# Editing a minibinder against a HipA N-terminal subdomain 1 domain-containing protein

The target, from Betaproteobacteria: MTQHYYPTEHQGKPATIMMGWDRPLQGFFMVIEDGQNRGKYIYSNLDDPELIQFGGLPPCLDPFLAKLEALGLSVPDVMLDAIELDAALNEGNRRVEYNRDGSVKPQENKSAGR

The starting binder: GVDITVGADGTPEIDIDDPLVESAEAERNDDGTITVTLELADGEELTVTADAEDESPSPQYVPPDNPDIDASVIQRRNPDTGSVRIEVYVDQ

Backbone model:
């Protein structure tokens, strides 16, 4: 799966949006993680009742864009373009981190372990 | 895919419905984790380590221990029973 991380704020609190293309399951995904409680989701495609017909993985980003708008959130256009390209190329096993201004963080930065 | 359920007593139930997977094993470890090991049809081995002690009932993505293998791994916990369900989807 491709994993694009964007740092944001929700209701004045830190949050992280992770979006991407799930190559094994052939659909898009999005989770929004509470920045103060790792592993706690503010939103997850995996338990969204509106996505049941897709098994939680819709064939386009439109449901996630609508969800972001409803939560008062957005992601950079360059991030959305990269995710669409991942799907078009059927990419997998890819991780991209963004700065708040939409620029891509340098890839060398991984802490030990992953 | 492969569907693995590990009870609170550590007993695994494994259902392999994926031609890319030759075998699967699961073990509940003493440190509160579950190790899942899949032998793939191409001879590669996929290993996943899931945190079984999280109280959240929400499904979570679990990154594989092998970064070179593209897989979608989802865990679900039942905090009332202590069982953990792990779904593994491998791309070929």

Every structure and binding effect here was computed, and none was measured.

## Trial 1

We began with serine 72 to tyrosine and arginine 76 to lysine, flagged as probably far looser than the reference, our starting design. On its strand, Ser72 had hydrogen-bonded to the target's Asp22 and rested against Pro24 and Leu25, while Arg76 only grazed the target's Leu46. The variant could not be placed reliably. Perhaps tyrosine was too bulky, though we could not separate the edits.

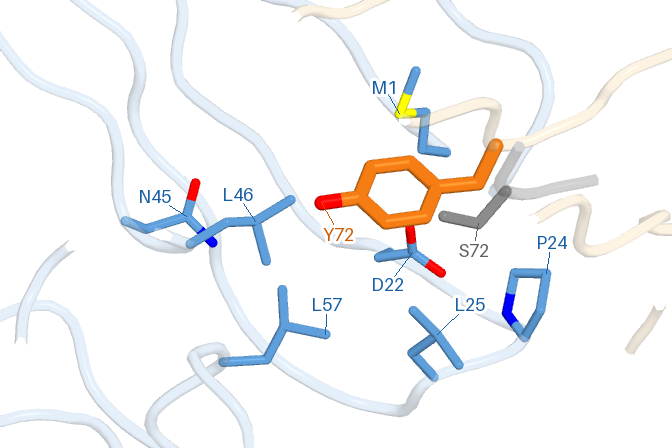
Serine 72 to tyrosine near the target's Asp22, Pro24 and Leu25, with the old side chain gray, the new one orange and target residues blue. In every panel, a dashed line is a polar contact in that particular model; the text goes by what most predictions agree on, which may be fewer bonds.

## Trial 2

Next came tyrosine 61 to valine with aspartate 91 to serine. Predicted outcome: essentially unchanged affinity. From its loop, Tyr61 had packed against the target's Met1, Phe29, Val31 and Leu46 and hydrogen-bonded to Asn45, and valine kept none of this. Strand position 91 lost its salt bridge to the target's Arg23. The binder shifted, however, and new contacts with the target's Leu46, Asp47 and Asn93 may have compensated.

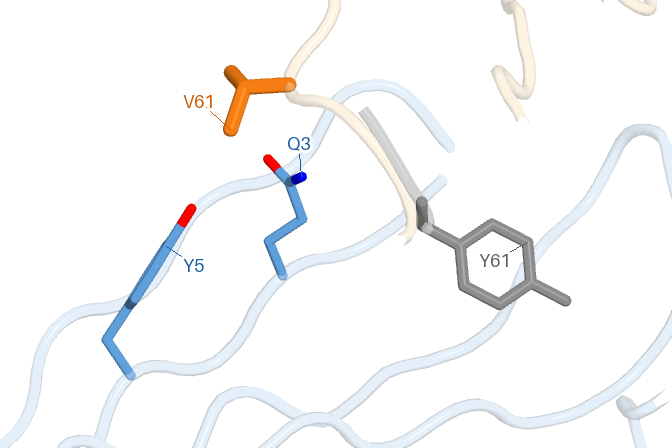
Tyrosine 61 to valine near the target's Gln3 and Tyr5, with the old binder laid onto the new pose.

## Trial 3

Grafting tyrosine 61 to arginine and aspartate 68 to glutamate onto the reference loosened its predicted grip. Loop residue Asp68 had only brushed the target's Asn93, and no dependable pose emerged for the variant. Arginine's charge may have suited the greasy surroundings of Tyr61 poorly, but either edit could have been responsible.

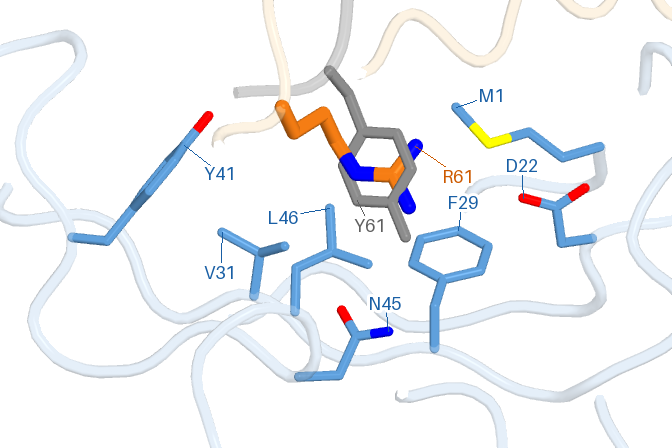
Tyrosine 61 to arginine among the target's Met1, Phe29, Val31, Asn45 and Leu46.

## Trial 4

Aspartate 68 to tyrosine with aspartate 70 to glutamate was flagged as probably indistinguishable from the reference. Tyr68 hardly reached the target. On the strand, Glu70 preserved aspartate's salt bridge to the target's Arg23, its hydrogen bonds to the Met1 and Asn93 backbones, and its packing. The pose moved and traded contacts elsewhere, but either acid seemed to serve.

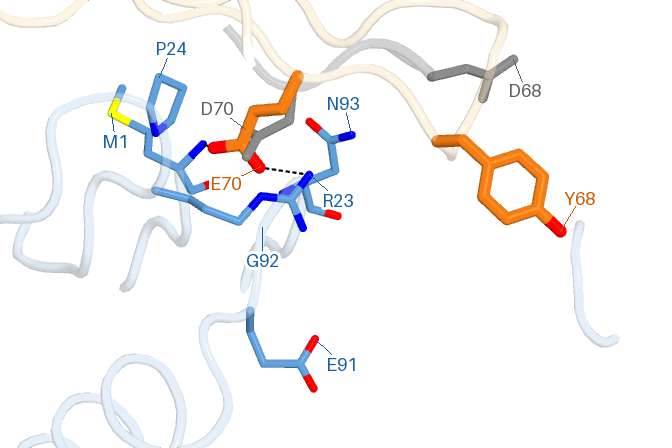
Aspartate 68 to tyrosine and aspartate 70 to glutamate near the target's Met1, Arg23 and Asn93.

## Trial 5

For the strand edits arginine 76 to tyrosine and tyrosine 89 to lysine, the prediction was no real change in affinity. Position 76 gave up only a glancing contact. Lys89 lay against the target's Leu25, as tyrosine had, and also reached Pro24, so its hydrocarbon stem plausibly stood in for the ring.

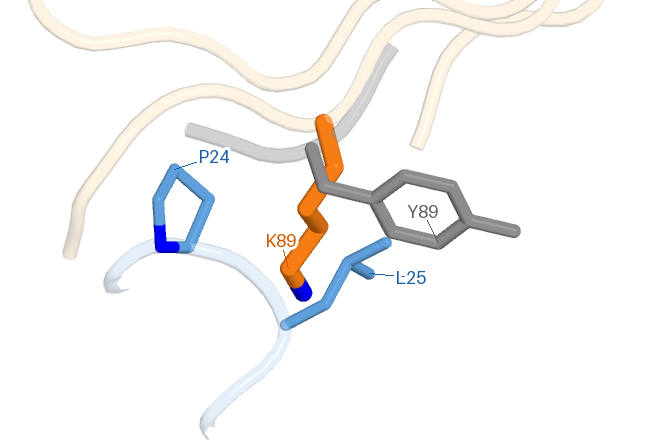
Tyrosine 89 to lysine beside the target's Pro24 and Leu25.

## Trial 6

Grafting on glutamine 60 to serine and proline 63 to isoleucine greatly improved the predicted grip, and this became the reference. Notice that loop position 60 actually lost a hydrogen bond, to the backbone of the target's Gly39. Meanwhile Ile63 packed against the target's Gln3, where proline had made no lasting contact. That added packing may have helped, though neither edit was tested alone.

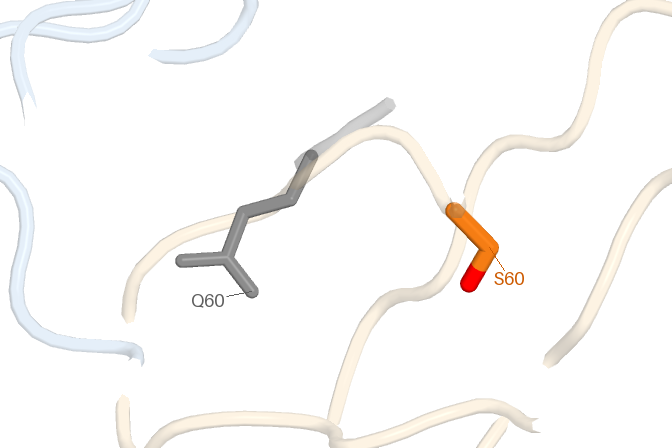
Glutamine 60 to serine, with the old binder laid onto the new pose and no target residue close enough to draw.

## Trial 7

Aspartate 68 to glutamate with tyrosine 89 to methionine came out as probably far looser than the reference. Yet Glu68 gained a backbone hydrogen bond to the target's Asn93, and Met89 covered Pro24 and Leu25, much as lysine had. The binder's Asp70 did stop packing against the target's Arg23, but the contacts hardly explained so large a drop.

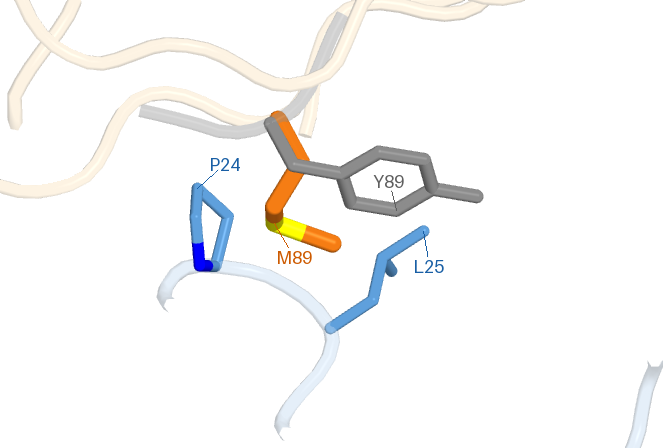
Tyrosine 89 to methionine beside the target's Pro24 and Leu25.

## Trial 8

Then came proline 64 to alanine. Predicted outcome: about the same affinity. Neither residue kept steady contact with the target from this loop position, and proline's rigid ring seemed dispensable.

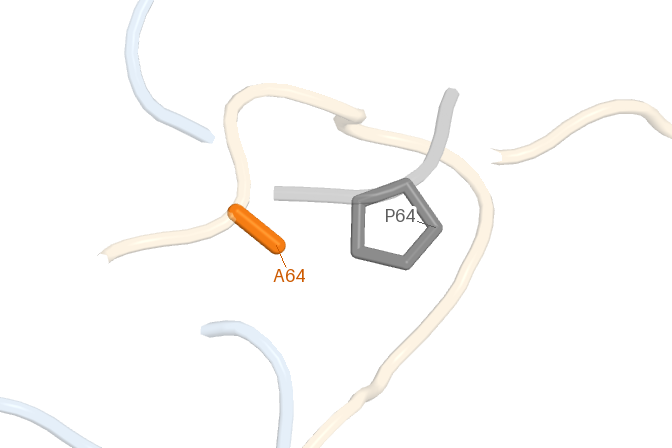
Proline 64 to alanine, with the old binder laid onto the new pose and no target residue close enough to draw.

## Trial 9

Adding proline 59 to serine and serine 72 to glycine sharply loosened the modelled grip. Loop position 59 went from light contact to packing on the target's Leu46, with a backbone hydrogen bond to Ser44. But Gly72 surrendered serine's bond to the target's Asp22 and its packing. The binder shifted, and its Asp70 lost some packing too. Removing the hydroxyl was a plausible cause, though both edits also added flexibility.

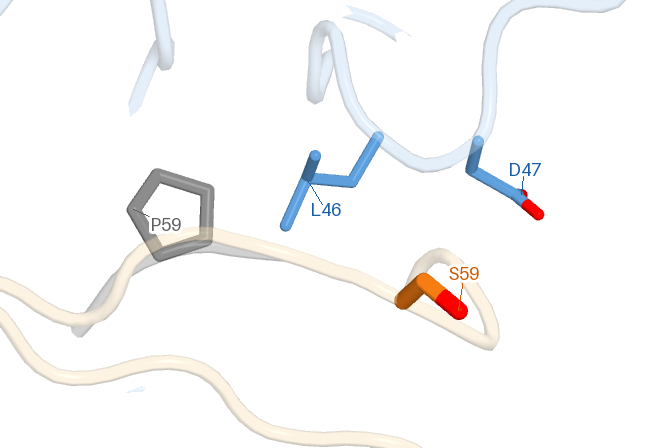
Proline 59 to serine near the target's Leu46 and Asp47, with the old binder laid onto the new pose.

## Trial 10

Proline 64 to valine was flagged as probably tighter than the reference, and replaced it. Valine only skimmed the target's Gln3, but the binder's Tyr61 gained a backbone hydrogen bond to the target's Tyr41. Since alanine had made no difference, simply removing proline seemed insufficient. The branched side chain may have settled the loop into a better shape.

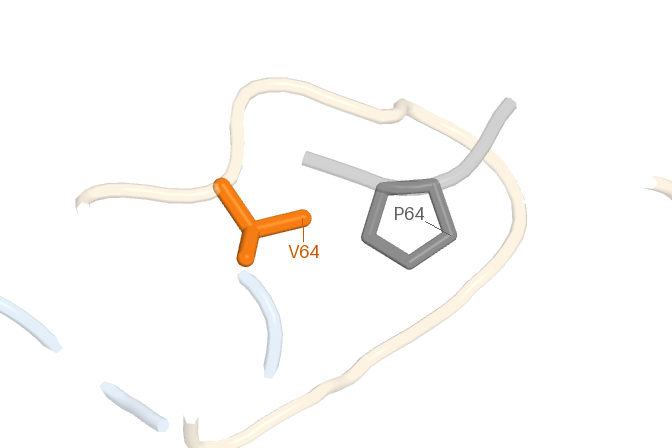
Proline 64 to valine, with the old binder laid onto the new pose and no target residue close enough to draw.

## Trial 11

For proline 59 to aspartate, the predicted outcome was a loss of affinity. Aspartate packed against the target's Leu46 and Asp47 as proline had, but now two negative charges sat close together. The binder's Ser58 also lost its hydrogen bond to that Asp47. Repulsion was the likely explanation.

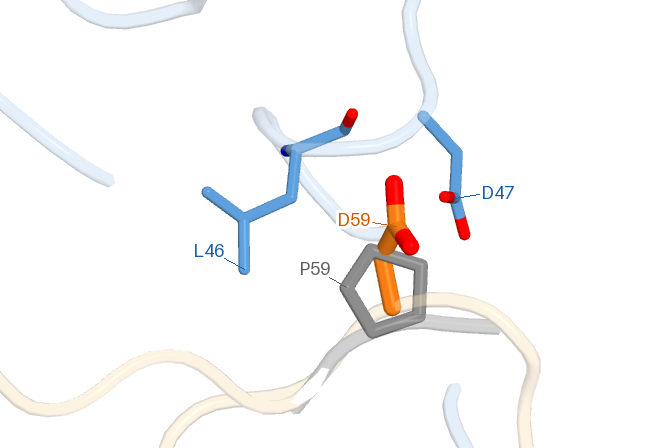
Proline 59 to aspartate beside the target's Leu46 and Asp47.

## Trial 12

Grafting on serine 58 to alanine and alanine 71 to glutamate improved the predicted grip, giving us a new reference. Loop position 58 gave up its hydrogen bond to the target's Asp47. Strand position 71, previously in faint contact, formed a salt bridge with the target's Lys110 and a backbone-to-backbone hydrogen bond with Met1. Those gains presumably outweighed the loss, although the edits were only tested together.

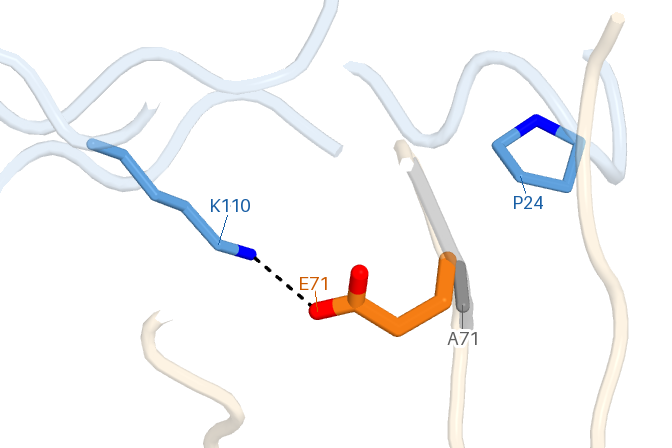
Alanine 71 to glutamate near the target's Pro24 and Lys110.

## Trial 13

Proline 59 to leucine with isoleucine 63 to glutamate was flagged as probably much looser than the reference. As the pose shifted, Leu59 moved from the target's Leu46 and Asp47 to Met1 and Phe29, which the binder's Tyr61 no longer packed against. Glu63 lost isoleucine's packing on the target's Gln3 and Met18. Competition with the tyrosine, the loss of a nonpolar contact, or both could have hurt.

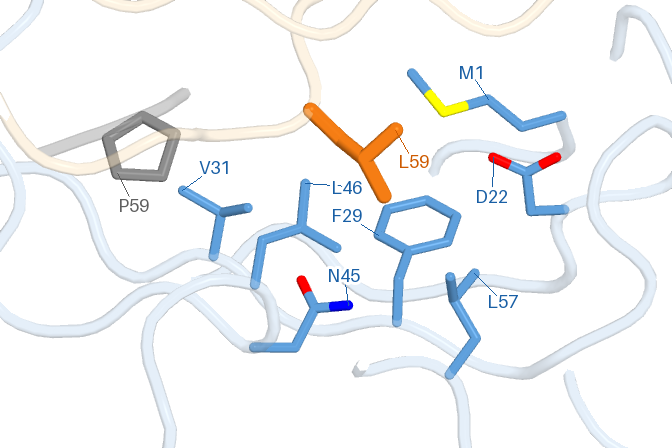
Proline 59 to leucine near the target's Met1, Phe29 and Leu46, with the old binder laid onto the new pose.

## Trial 14

Next were serine 60 to glycine and tyrosine 61 to methionine. Predicted outcome: a large loss of affinity. Ser60 had by now been resting against the target's Tyr41, and Tyr61 had held its hydrophobic patch and hydrogen bonds. In the shifted pose, neither replacement stayed in touch with the target. Two flexible residues may have left the loop unanchored.

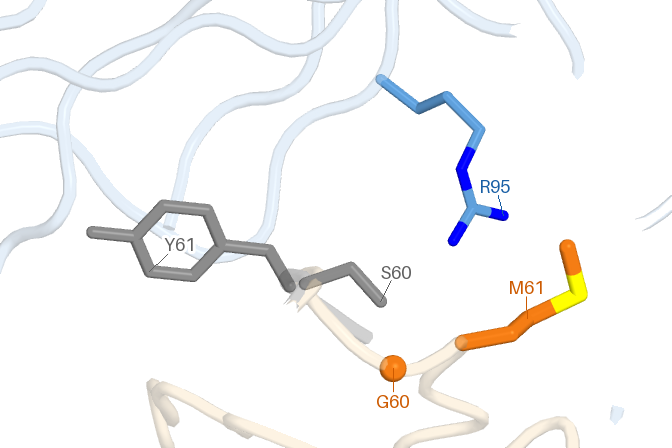
Serine 60 to glycine and tyrosine 61 to methionine with the target's Arg95, the old binder laid onto the new pose.

## Trial 15

Grafting tyrosine 61 to glutamine onto the reference greatly loosened its predicted grip. The binder moved, and glutamine left the tyrosine's site to pack on the target's Met18 and hydrogen-bond to Glu33. Neighbouring binder residues lost packing, and new backbone bonds evidently did not compensate. This single edit suggested that the loop depended on tyrosine's ring and hydroxyl, although the earlier valine variant had coped by finding another pose.

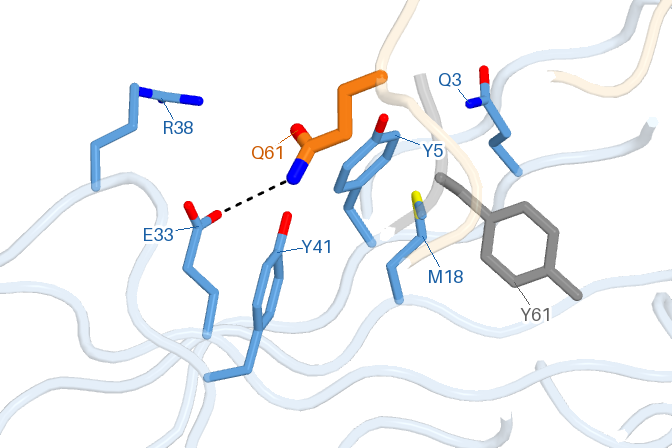
Tyrosine 61 to glutamine near the target's Met18 and Glu33, with the old binder laid onto the new pose.

## Trial 16

Isoleucine 69 to valine came out as probably indistinguishable from the reference, which stayed. This loop position went from grazing the target's Asn93 to making a backbone hydrogen bond with it, yet one more bond brought no clear predicted benefit.

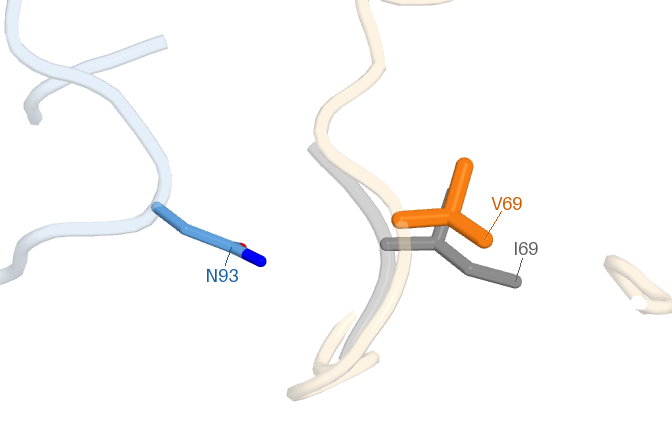
Isoleucine 69 to valine beside the target's Asn93.

## What the predictions favored

The best design came from trial 12 and was predicted to bind far better than the start. It carried Ala58, Ser60, Ile63, Val64 and Glu71.

Its sequence: GVDITVGADGTPEIDIDDPLVESAEAERNDDGTITVTLELADGEELTVTADAEDESPAPSYVIVDNPDIDESVIQRRNPDTGSVRIEVYVDQ

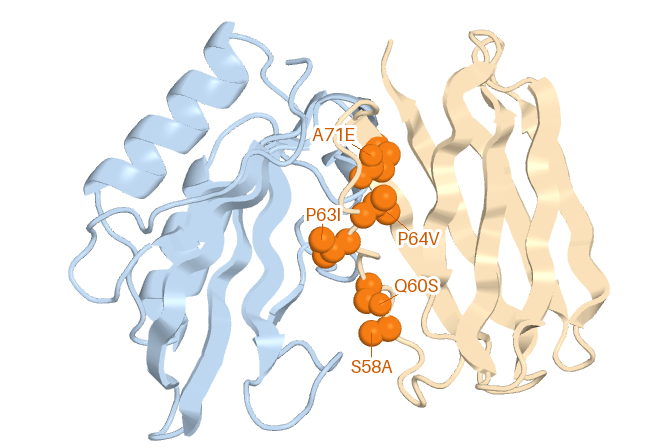
The final complex, with the target pale blue, the binder pale orange and side chains that differ from the start as orange spheres.

So what did this target want? In the binder's loop, the predictions favored tyrosine at 61, covering the target's Met1, Phe29, Val31 and Leu46 while hydrogen-bonding to Asn45. Around it they favored Pro59, a small serine at 60, and branched nonpolar residues at 63 and 64.

On the binder's strands, they favored acids at 70 and 71, facing the target's Arg23 and Lys110, and a small hydrogen-bonding side chain at 72 for Asp22. The binder's Ile74, Tyr89 and Asp91 added contacts, though 89 and 91 tolerated some change.

The clearest things to avoid were a negative charge at 59, beside the target's Asp47, and glutamine at 61. Every variant that replaced Ser72 or carried Glu68 also had weaker predicted binding, but always with a second edit that could have shared the blame.